A binder for this bacterial DUF3291 domain-containing protein faces a mixed chemical problem. The site is a stretch of beta sheet with flanking helices and loops, where greasy side chains lie beside charged ones and exposed backbone. Covering that surface means displacing water, and any polar group that loses its water needs a new partner.

Target sequence: MFVELAWWDLNANDPDIDFLAARLNSQVLRQWEGVHNMTAKLWLVSRNTPRWGALMIWHGEKPDISAMPPNISAEIIGRPPDHRTAFDVLNEACLDGWSVAPLRENTIDN

Starting design, a 74-residue minibinder: SGYGAMKVELKSPGNPLDLILEFSNPKAAPLVIKIVLPALQIIFPDLTDEDMDEYEEQLKEAIEEAIEEEEEES

This is the structural model for those sequences.
């Protein structure tokens, strides 16, 4: 399992946050339902220091890019995200940081 | 489908942060809270521990509301 983050630092020449948010309608959001191995996807907005981004939680290998919905934010902004980073979810951090019960209670005897 | 899709706006007086969440299912919500909040402080280092506590409360409330709405519609 890993977390992937990607975002833009928005400047005066970029679309503003309200314009970008208005384009995330229910049809766009629904395209991300059922993406293989995706546990969750969030769109993130910071207004004090203008940022637009997304966080994805993957419980397996990412699909090929051709099997994922288009990144409409990249199309509107006109460039790929300014920043991209990923974190592995460590077993010990998962056990300490969250209840393993819903995802790991399927009878792991060790 | 009735599970795993919701919109949440998280607000803090000092650091407003808007989220639009898409879950694969409601069982992922506790995982999202536990993983997402620490990751946000890495990306947005100006977020305080009080901001994280506010966001956690708002997420929990939004998830509870989404679950109640699902139960009422079924």
């Amino acid at each position: 399992m890993f977390v992937e983050l990607a975002w833009w630092d928005l400047n005066a020449n970029d679309p503003d946050i309200d314009f970008l948010a208005a384009r995330l309608n229910s049809q766009v959001l629904r395209q991300w339902e059922g993406v293989h191995n995706m546990t969750a996807k969030l769109w993130l907005v910071s207004r004090n220091t203008p940022r637009w981004g997304a966080l994805m939680i993957w419980h397996g290998e990412k699909p090929d890019i051709s099997a994922m919905p288009p990144n409409i934010s990249a199309e509107i902004i006109g460039r790929p995200p300014d920043h991209r980073t990923a974190f592995d979810v460590l077993n010990e951090a998962c056990l300490d940081g969250w209840s393993v019960a819903p995802l790991r209670e399927n009878t792991i005897d060790n | 489908s009735g599970y795993g899709a919701m919109k949440v706006e998280l607000k803090s007086p000092g650091n407003p942060l808007d989220l639009i969440l898409e879950f694969s299912n409601p069982k992922a919500a506790p995982l999202v809270i536990k993983i997402v909040l620490p990751a946000l402080q890495i990306i947005f280092p100006d977020l305080t521990d009080e901001d994280m506590d506010e966001y956690e409360e708002q997420l929990k409330e939004a998830i509870e509301e989404a679950i109640e709405e699902e139960e009422e519609e079924s």

All structures and outcomes here come from computational prediction, and none has been measured in an experiment.

At the start, the binder's second strand pairs with the target strand carrying W43 and V45, while its first helix lies across the sheet. Each variant is made from, and compared with, the best design so far. Swaps always refer to the binder.

## Variant 1: two charges

What happens when K7I and D18A remove a charge from each of the binder's first two strands?

Result: The pair is expected to hurt. K7 has no steady contact, but D18 forms a salt bridge with target R47, which alanine cannot do. That is a plausible cause, though the variant has no reliable pose to inspect.

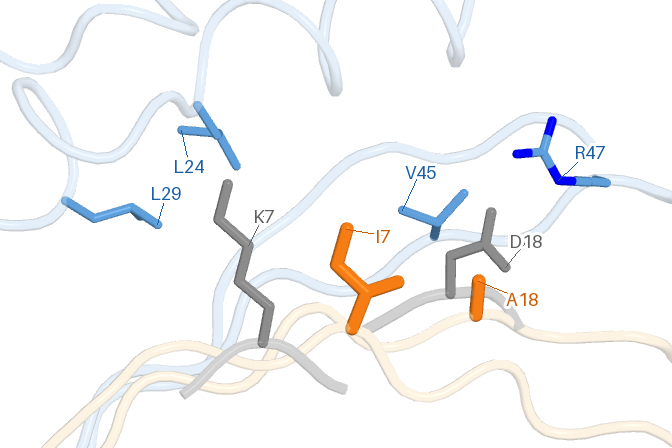
D18A and K7I with target L24, L29, V45 and R47; in close-ups, old side chains are gray, new ones orange and target residues blue. Throughout, dashed lines are the polar contacts of just the one model drawn; the text goes by what most predictions agree on, which may be fewer bonds.

## Variant 2: close relatives

How do D18E in the second strand and L31I in the helix fare?

Result: Predicted binding is about unchanged, so the starting design stays. The longer acid keeps the salt bridge to target R47 and the backbone hydrogen bond to target V45. Position 31 trades target M1 for L95, one nonpolar neighbor for another.

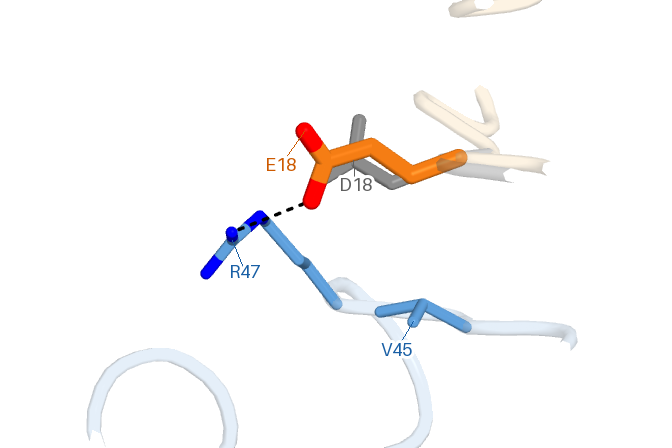
D18E beside target V45 and R47.

## Variant 3: size and polarity

What do V32L and L40N do to the helix?

Result: They are predicted to weaken binding. V32 rests on target L42, and L40 grazes target L44. Leucine may crowd the first spot, or asparagine may be too polar for the second; the predicted pose is too uncertain to tell.

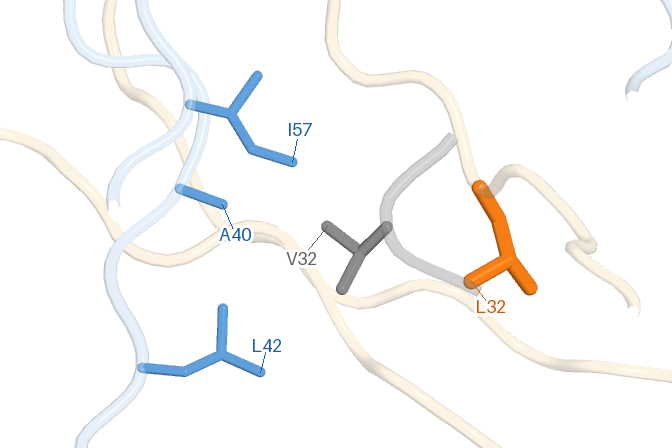
V32L laid onto the earlier design's pose, with target A40, L42 and I57.

## Variant 4: aromatic rings

What about K34F in the helix, with F44M just beyond it?

Result: This variant comes out behind in the prediction. K34 lies against target W98 and hydrogen bonds to the backbone of target G97, while F44 leans on target R51. Phenylalanine cannot supply lysine's bond and methionine lacks the flat ring, but no dependable pose shows which matters.

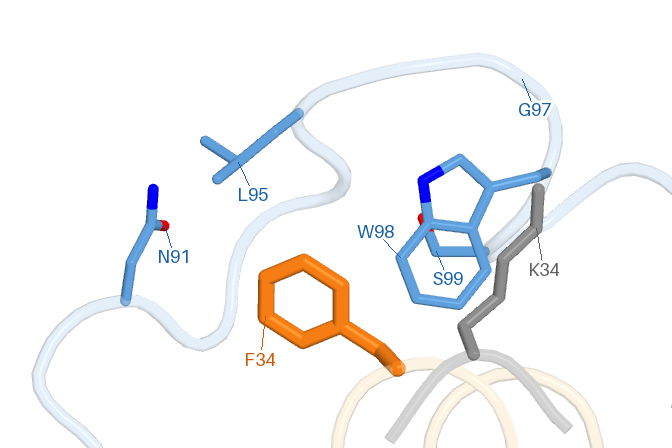
K34F near target L95, G97 and W98.

## Variant 5: along the helix

How does the helix respond to A39R and I42L?

Result: The variant is expected to be a weaker binder, and its placement is uncertain. A39 just reaches target L5 and L55, and I42 meets target F87. A long, charged arginine probably suits those leucines poorly, although I42L may contribute.

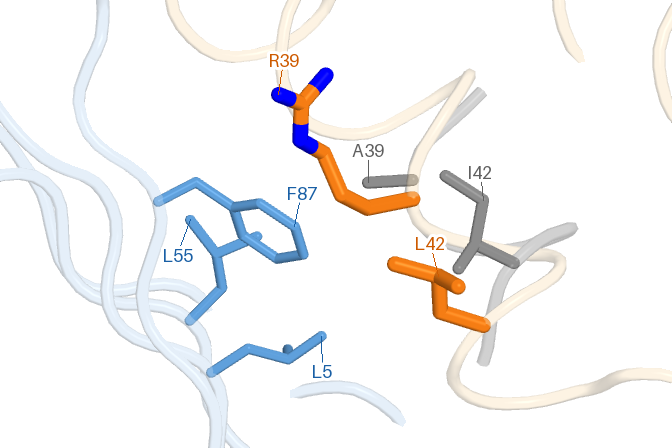
A39R and I42L with target L5, L55 and F87.

## Variant 6: larger side chains

Do L31F in the helix and F44R in the following loop help or hurt?

Result: They bring a predicted loss, with no trustworthy pose. L31 sits against target M1, where a ring may fit badly. F44R would put a positive charge beside target R51, inviting repulsion.

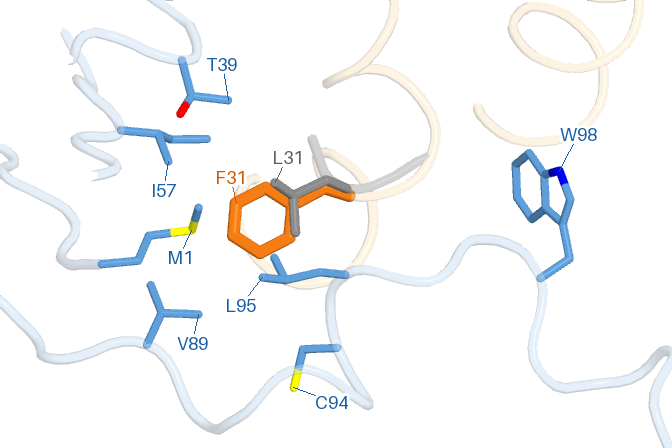
L31F among target M1, V89, L95 and W98.

## Variant 7: loop and strand

What follows from N15Y in a loop and D18W in the next strand?

Result: These swaps are expected to hurt. N15 only brushes target N48, whereas D18 pairs with target R47. The binding mode becomes uncertain, but tryptophan, like alanine, cannot form that salt bridge.

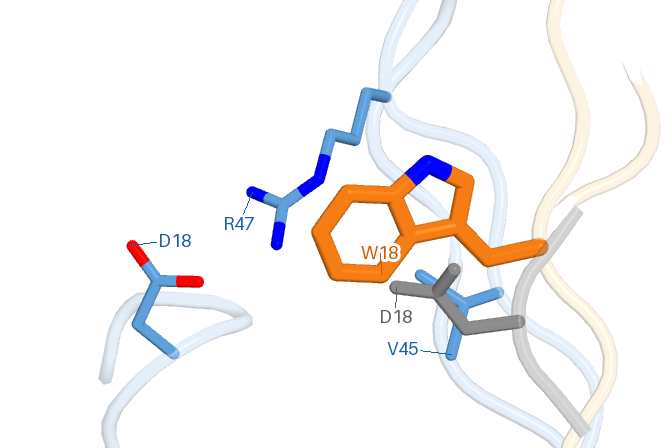
The binder's D18W with the target's D18, V45 and R47.

## Variant 8: smaller side chains

What is the effect of I20V in the strand and L31T in the helix?

Result: The prediction puts this variant behind and cannot place it firmly. I20 bonds to target W43 through its backbone, which valine could also do. Both swaps trim hydrophobic bulk, and threonine brings a hydroxyl toward target M1, so poorer packing is a reasonable guess.

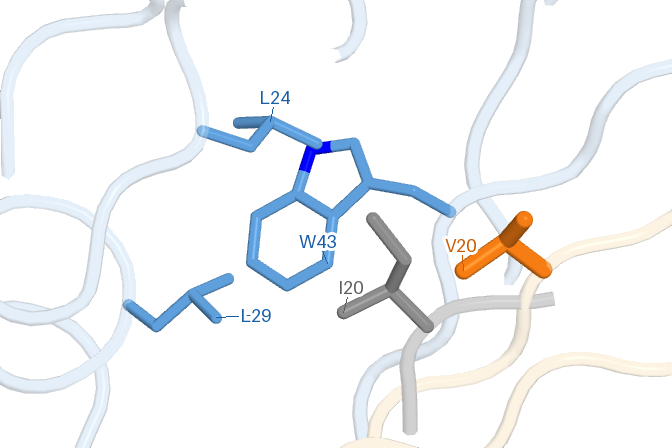
I20V laid onto the earlier design's pose, with target L24, L29 and W43.

## Variant 9: strand and helix

How do L21M and V36T fare together?

Result: Binding is predicted to weaken. L21 and V36 both press on target L42, and V36 also meets target L55. Threonine resembles valine in shape but may bury an unpartnered hydroxyl. With no convincing pose, methionine cannot be cleared either.

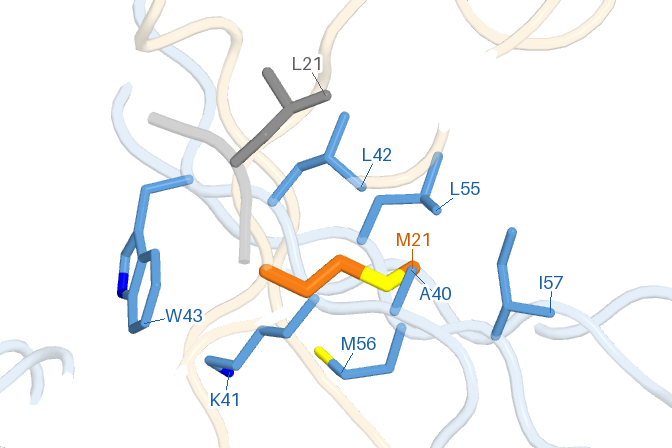
L21M laid onto the earlier design's pose, with target L42, W43, L55 and I57.

## Variant 10: tryptophan and methionine

What comes of Y3W near the N-terminus and E22M in the second strand?

Result: The variant comes out ahead in the prediction and becomes the best design so far. E22 holds a charge against target L29 and W43. M22 instead nestles among target L29, W32 and K41, adding a backbone hydrogen bond to K41. A nonpolar chain probably suits this patch better, though W3, which skims target E33 where Y3 had no steady contact, may share the credit.

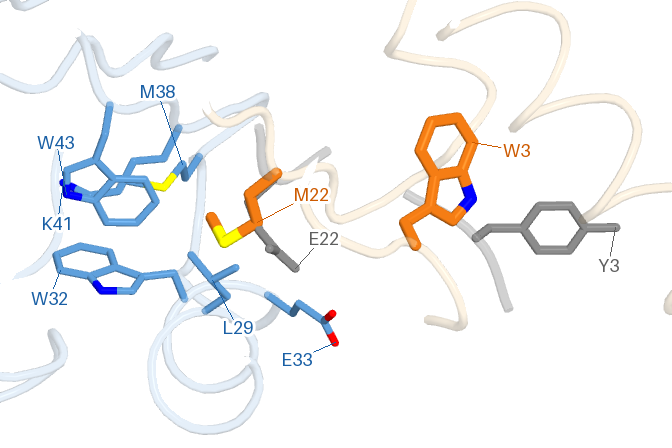
E22M and Y3W with target L29, W32, E33, K41 and W43.

## Variant 11: an acid and a proline

What does D18E do alongside P38K in the helix?

Result: This is a predicted gain, and both swaps are kept. E18 preserves the salt bridge to target R47. P38 touches target V100 and L103, while K38 lies along target W98. Elsewhere, binder N15 and S24 gain hydrogen bonds to target S46 and M38, respectively. Proline disrupts helical hydrogen bonding, so its removal is the likelier cause, but neither swap is tested alone.

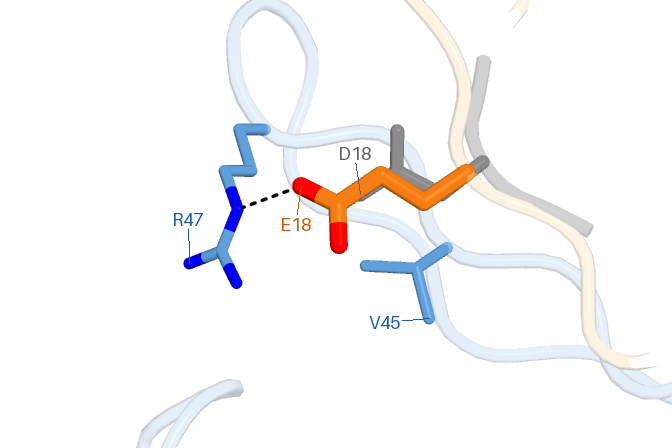
D18E with target V45 and R47.

## Variant 12: within the strand

How does the second strand take L17E and I20M?

Result: The variant is expected to be a much weaker binder, with no reliable pose. L17 rests on target S46, and I20 now fits against target L24, L29 and W43. Added charge or the loss of a branched, strand-favoring residue could unsettle the pairing.

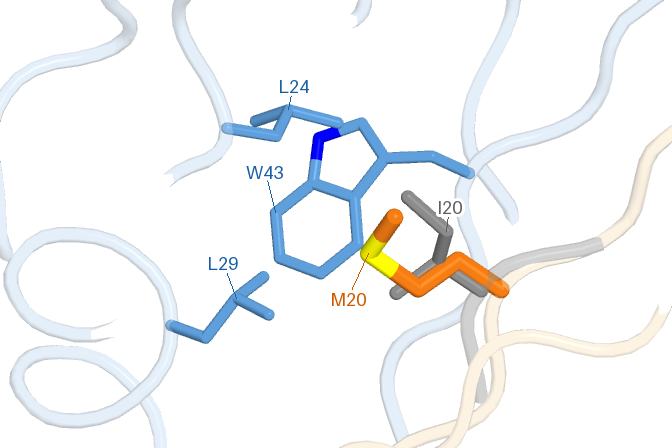
I20M beside target L24, L29 and W43.

## Variant 13: an amide and an isomer

What happens with M22N in the strand and I42L in the helix?

Result: A large predicted loss follows. N22 keeps the backbone bond to target K41 and adds a hydrogen bond to the backbone of target L29, but gives up methionine's packing with target L29, W32, E33 and W43. Position 42 shifts from target L5 and W7 to F87. The new bond apparently cannot repay the lost packing.

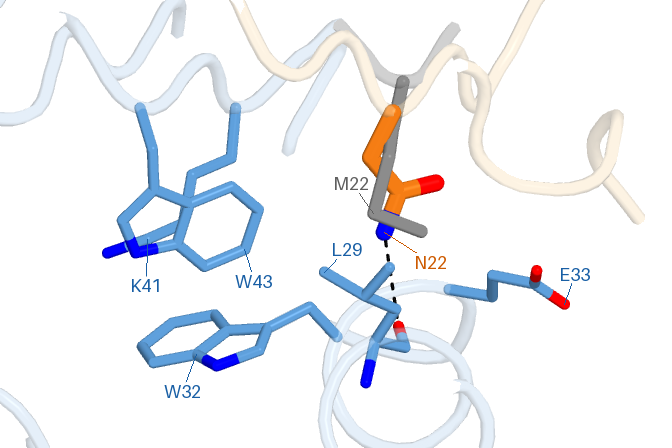
M22N with target L29, W32, E33, K41 and W43.

## Variant 14: moving the charges

What do E18A and L21R do in the second strand?

Result: They are expected to hurt badly. A18 loses both the salt bridge to target R47 and the backbone bond to target V45. Position 21 leaves target L42, and its arginine merely grazes target K41, a like charge. Binder L17 also loses target S46, suggesting that the strand as a whole loosens.

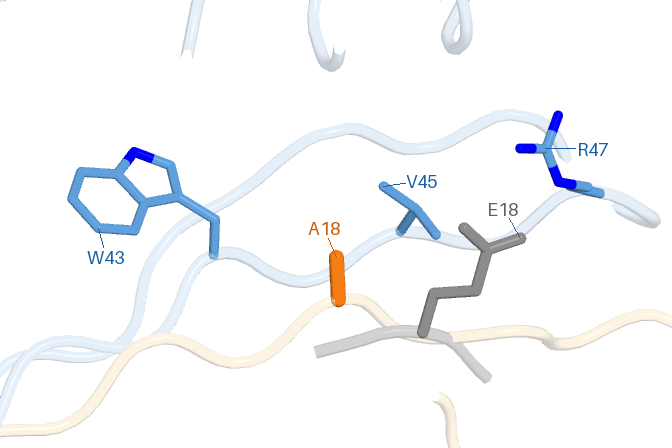
E18A with target W43, V45 and R47.

## Variant 15: late in the helix

How do K38I and I43M change things?

Result: They are predicted to strengthen binding, and both carry forward. Position 38 moves from target W98 to F87, offering that ring a nonpolar partner. M43 keeps isoleucine's contacts with target L5, W7 and L44, plus the backbone bond to target R51. Binder A39 gains target L55 as I35 loses it. Better hydrophobic fit is plausible, from either swap.

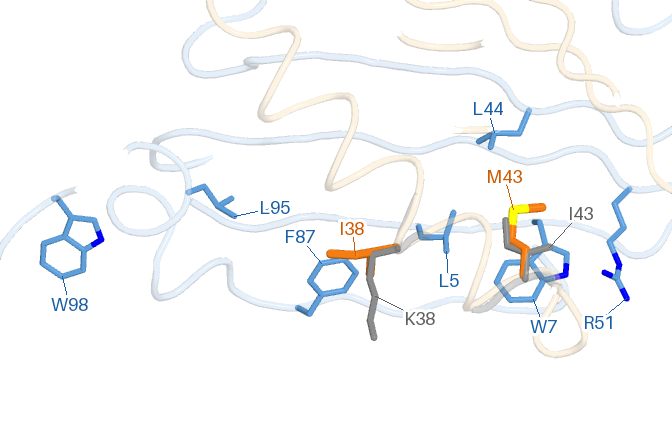
I43M and K38I with target L5, W7, L44, R51, F87 and W98.

## Variant 16: tyrosine and glutamine

What about A5Y in the N-terminal loop with I42Q in the helix?

Result: This variant falls behind in the prediction. A5 scarcely reaches target L29, whereas Y5 lies against it and hydrogen bonds to target E33. But Q42 only brushes target L5 and W7, where isoleucine fits against both and against F87. That lost packing probably outweighs the new bond.

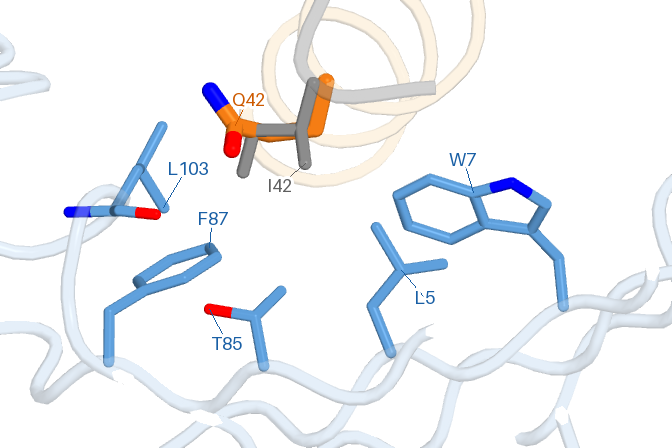
I42Q with target L5, W7 and F87.

## Variant 17: tyrosine and histidine

How does A5Y fare with I20H in the strand instead?

Result: Predicted binding stays about level, and neither swap is kept. Y5 makes the same contacts as before. H20 retains target L24 and W43, including the backbone bond, but loses target L29. The swaps may cancel or both be neutral; either way, I42Q looks the likelier problem in variant 16.

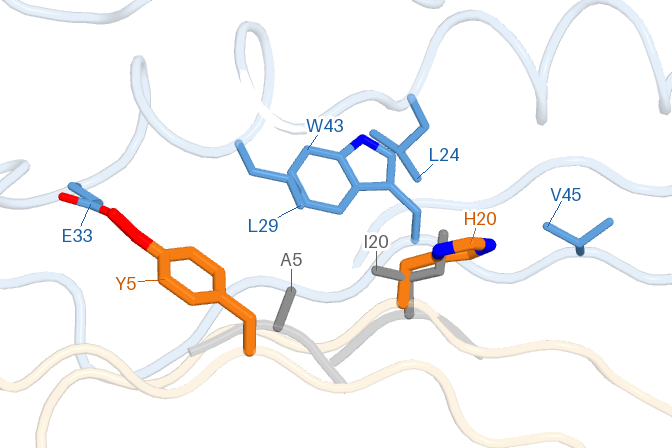
I20H and A5Y with target L24, L29, E33 and W43.

## Variant 18: between the strands

What do G14M and N15E do in the loop before the second strand?

Result: The variant is expected to be a stronger binder, and both swaps are kept. G14 and N15 hardly touch the target. M14 now bonds through its backbone to target N48, while E15 settles against target S46, N48 and T49, hydrogen bonding to T49 and to the backbones of N48 and T49. An acid plausibly suits these hydrogen bond donors. Binder K34 also gains a salt bridge to target D96.

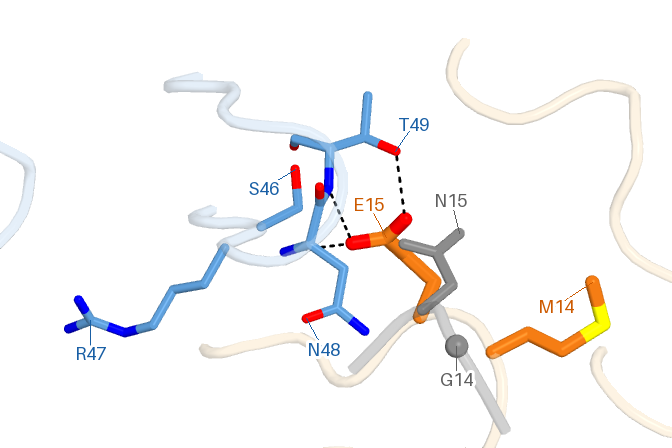
N15E and G14M with target S46, R47, N48 and T49.

## What this target wants

The best design overall is variant 18, carrying Y3W, G14M, N15E, D18E, E22M, P38I (by way of lysine) and I43M. It comes out far ahead of the start in the prediction, with a confidently modelled interface.

Final design: SGWGAMKVELKSPMEPLELILMFSNPKAAPLVIKIVLIALQIMFPDLTDEDMDEYEEQLKEAIEEAIEEEEEES

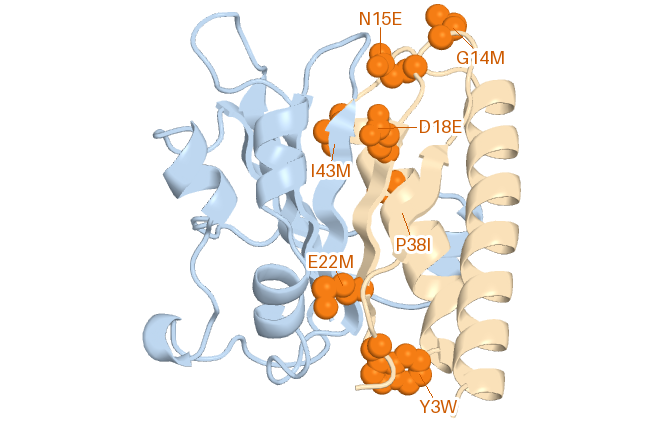
The final complex, with the target pale blue, the binder pale orange and side chains that differ from the start as orange spheres.

Because swaps come in pairs, preferences at single positions are inferences. The predictions favor a binder strand that pairs its backbone with target V45, W43 and K41. Along it, they favor an acid at 18 for target R47, leucine at 21 for target L42, and methionine at 22 for target L29, W32 and W43. Isoleucine suits 20, although histidine appears tolerable.

On the helix, they favor nonpolar side chains at 31, 32, 35, 36, 38, 42 and 43, covering the sheet around target L5, W7, L42, I57 and F87, with a small residue at 39. Around the rim, they favor E15 for the target's N48 and T49, K34 for its D96 and W98, and F44 beside its R51.

The predictions argue against removing the acid at 18, leaving proline at 38, placing positive charge near target K41 or R51, and trading well-fitted hydrophobic side chains for polar ones, even when a hydrogen bond comes in return.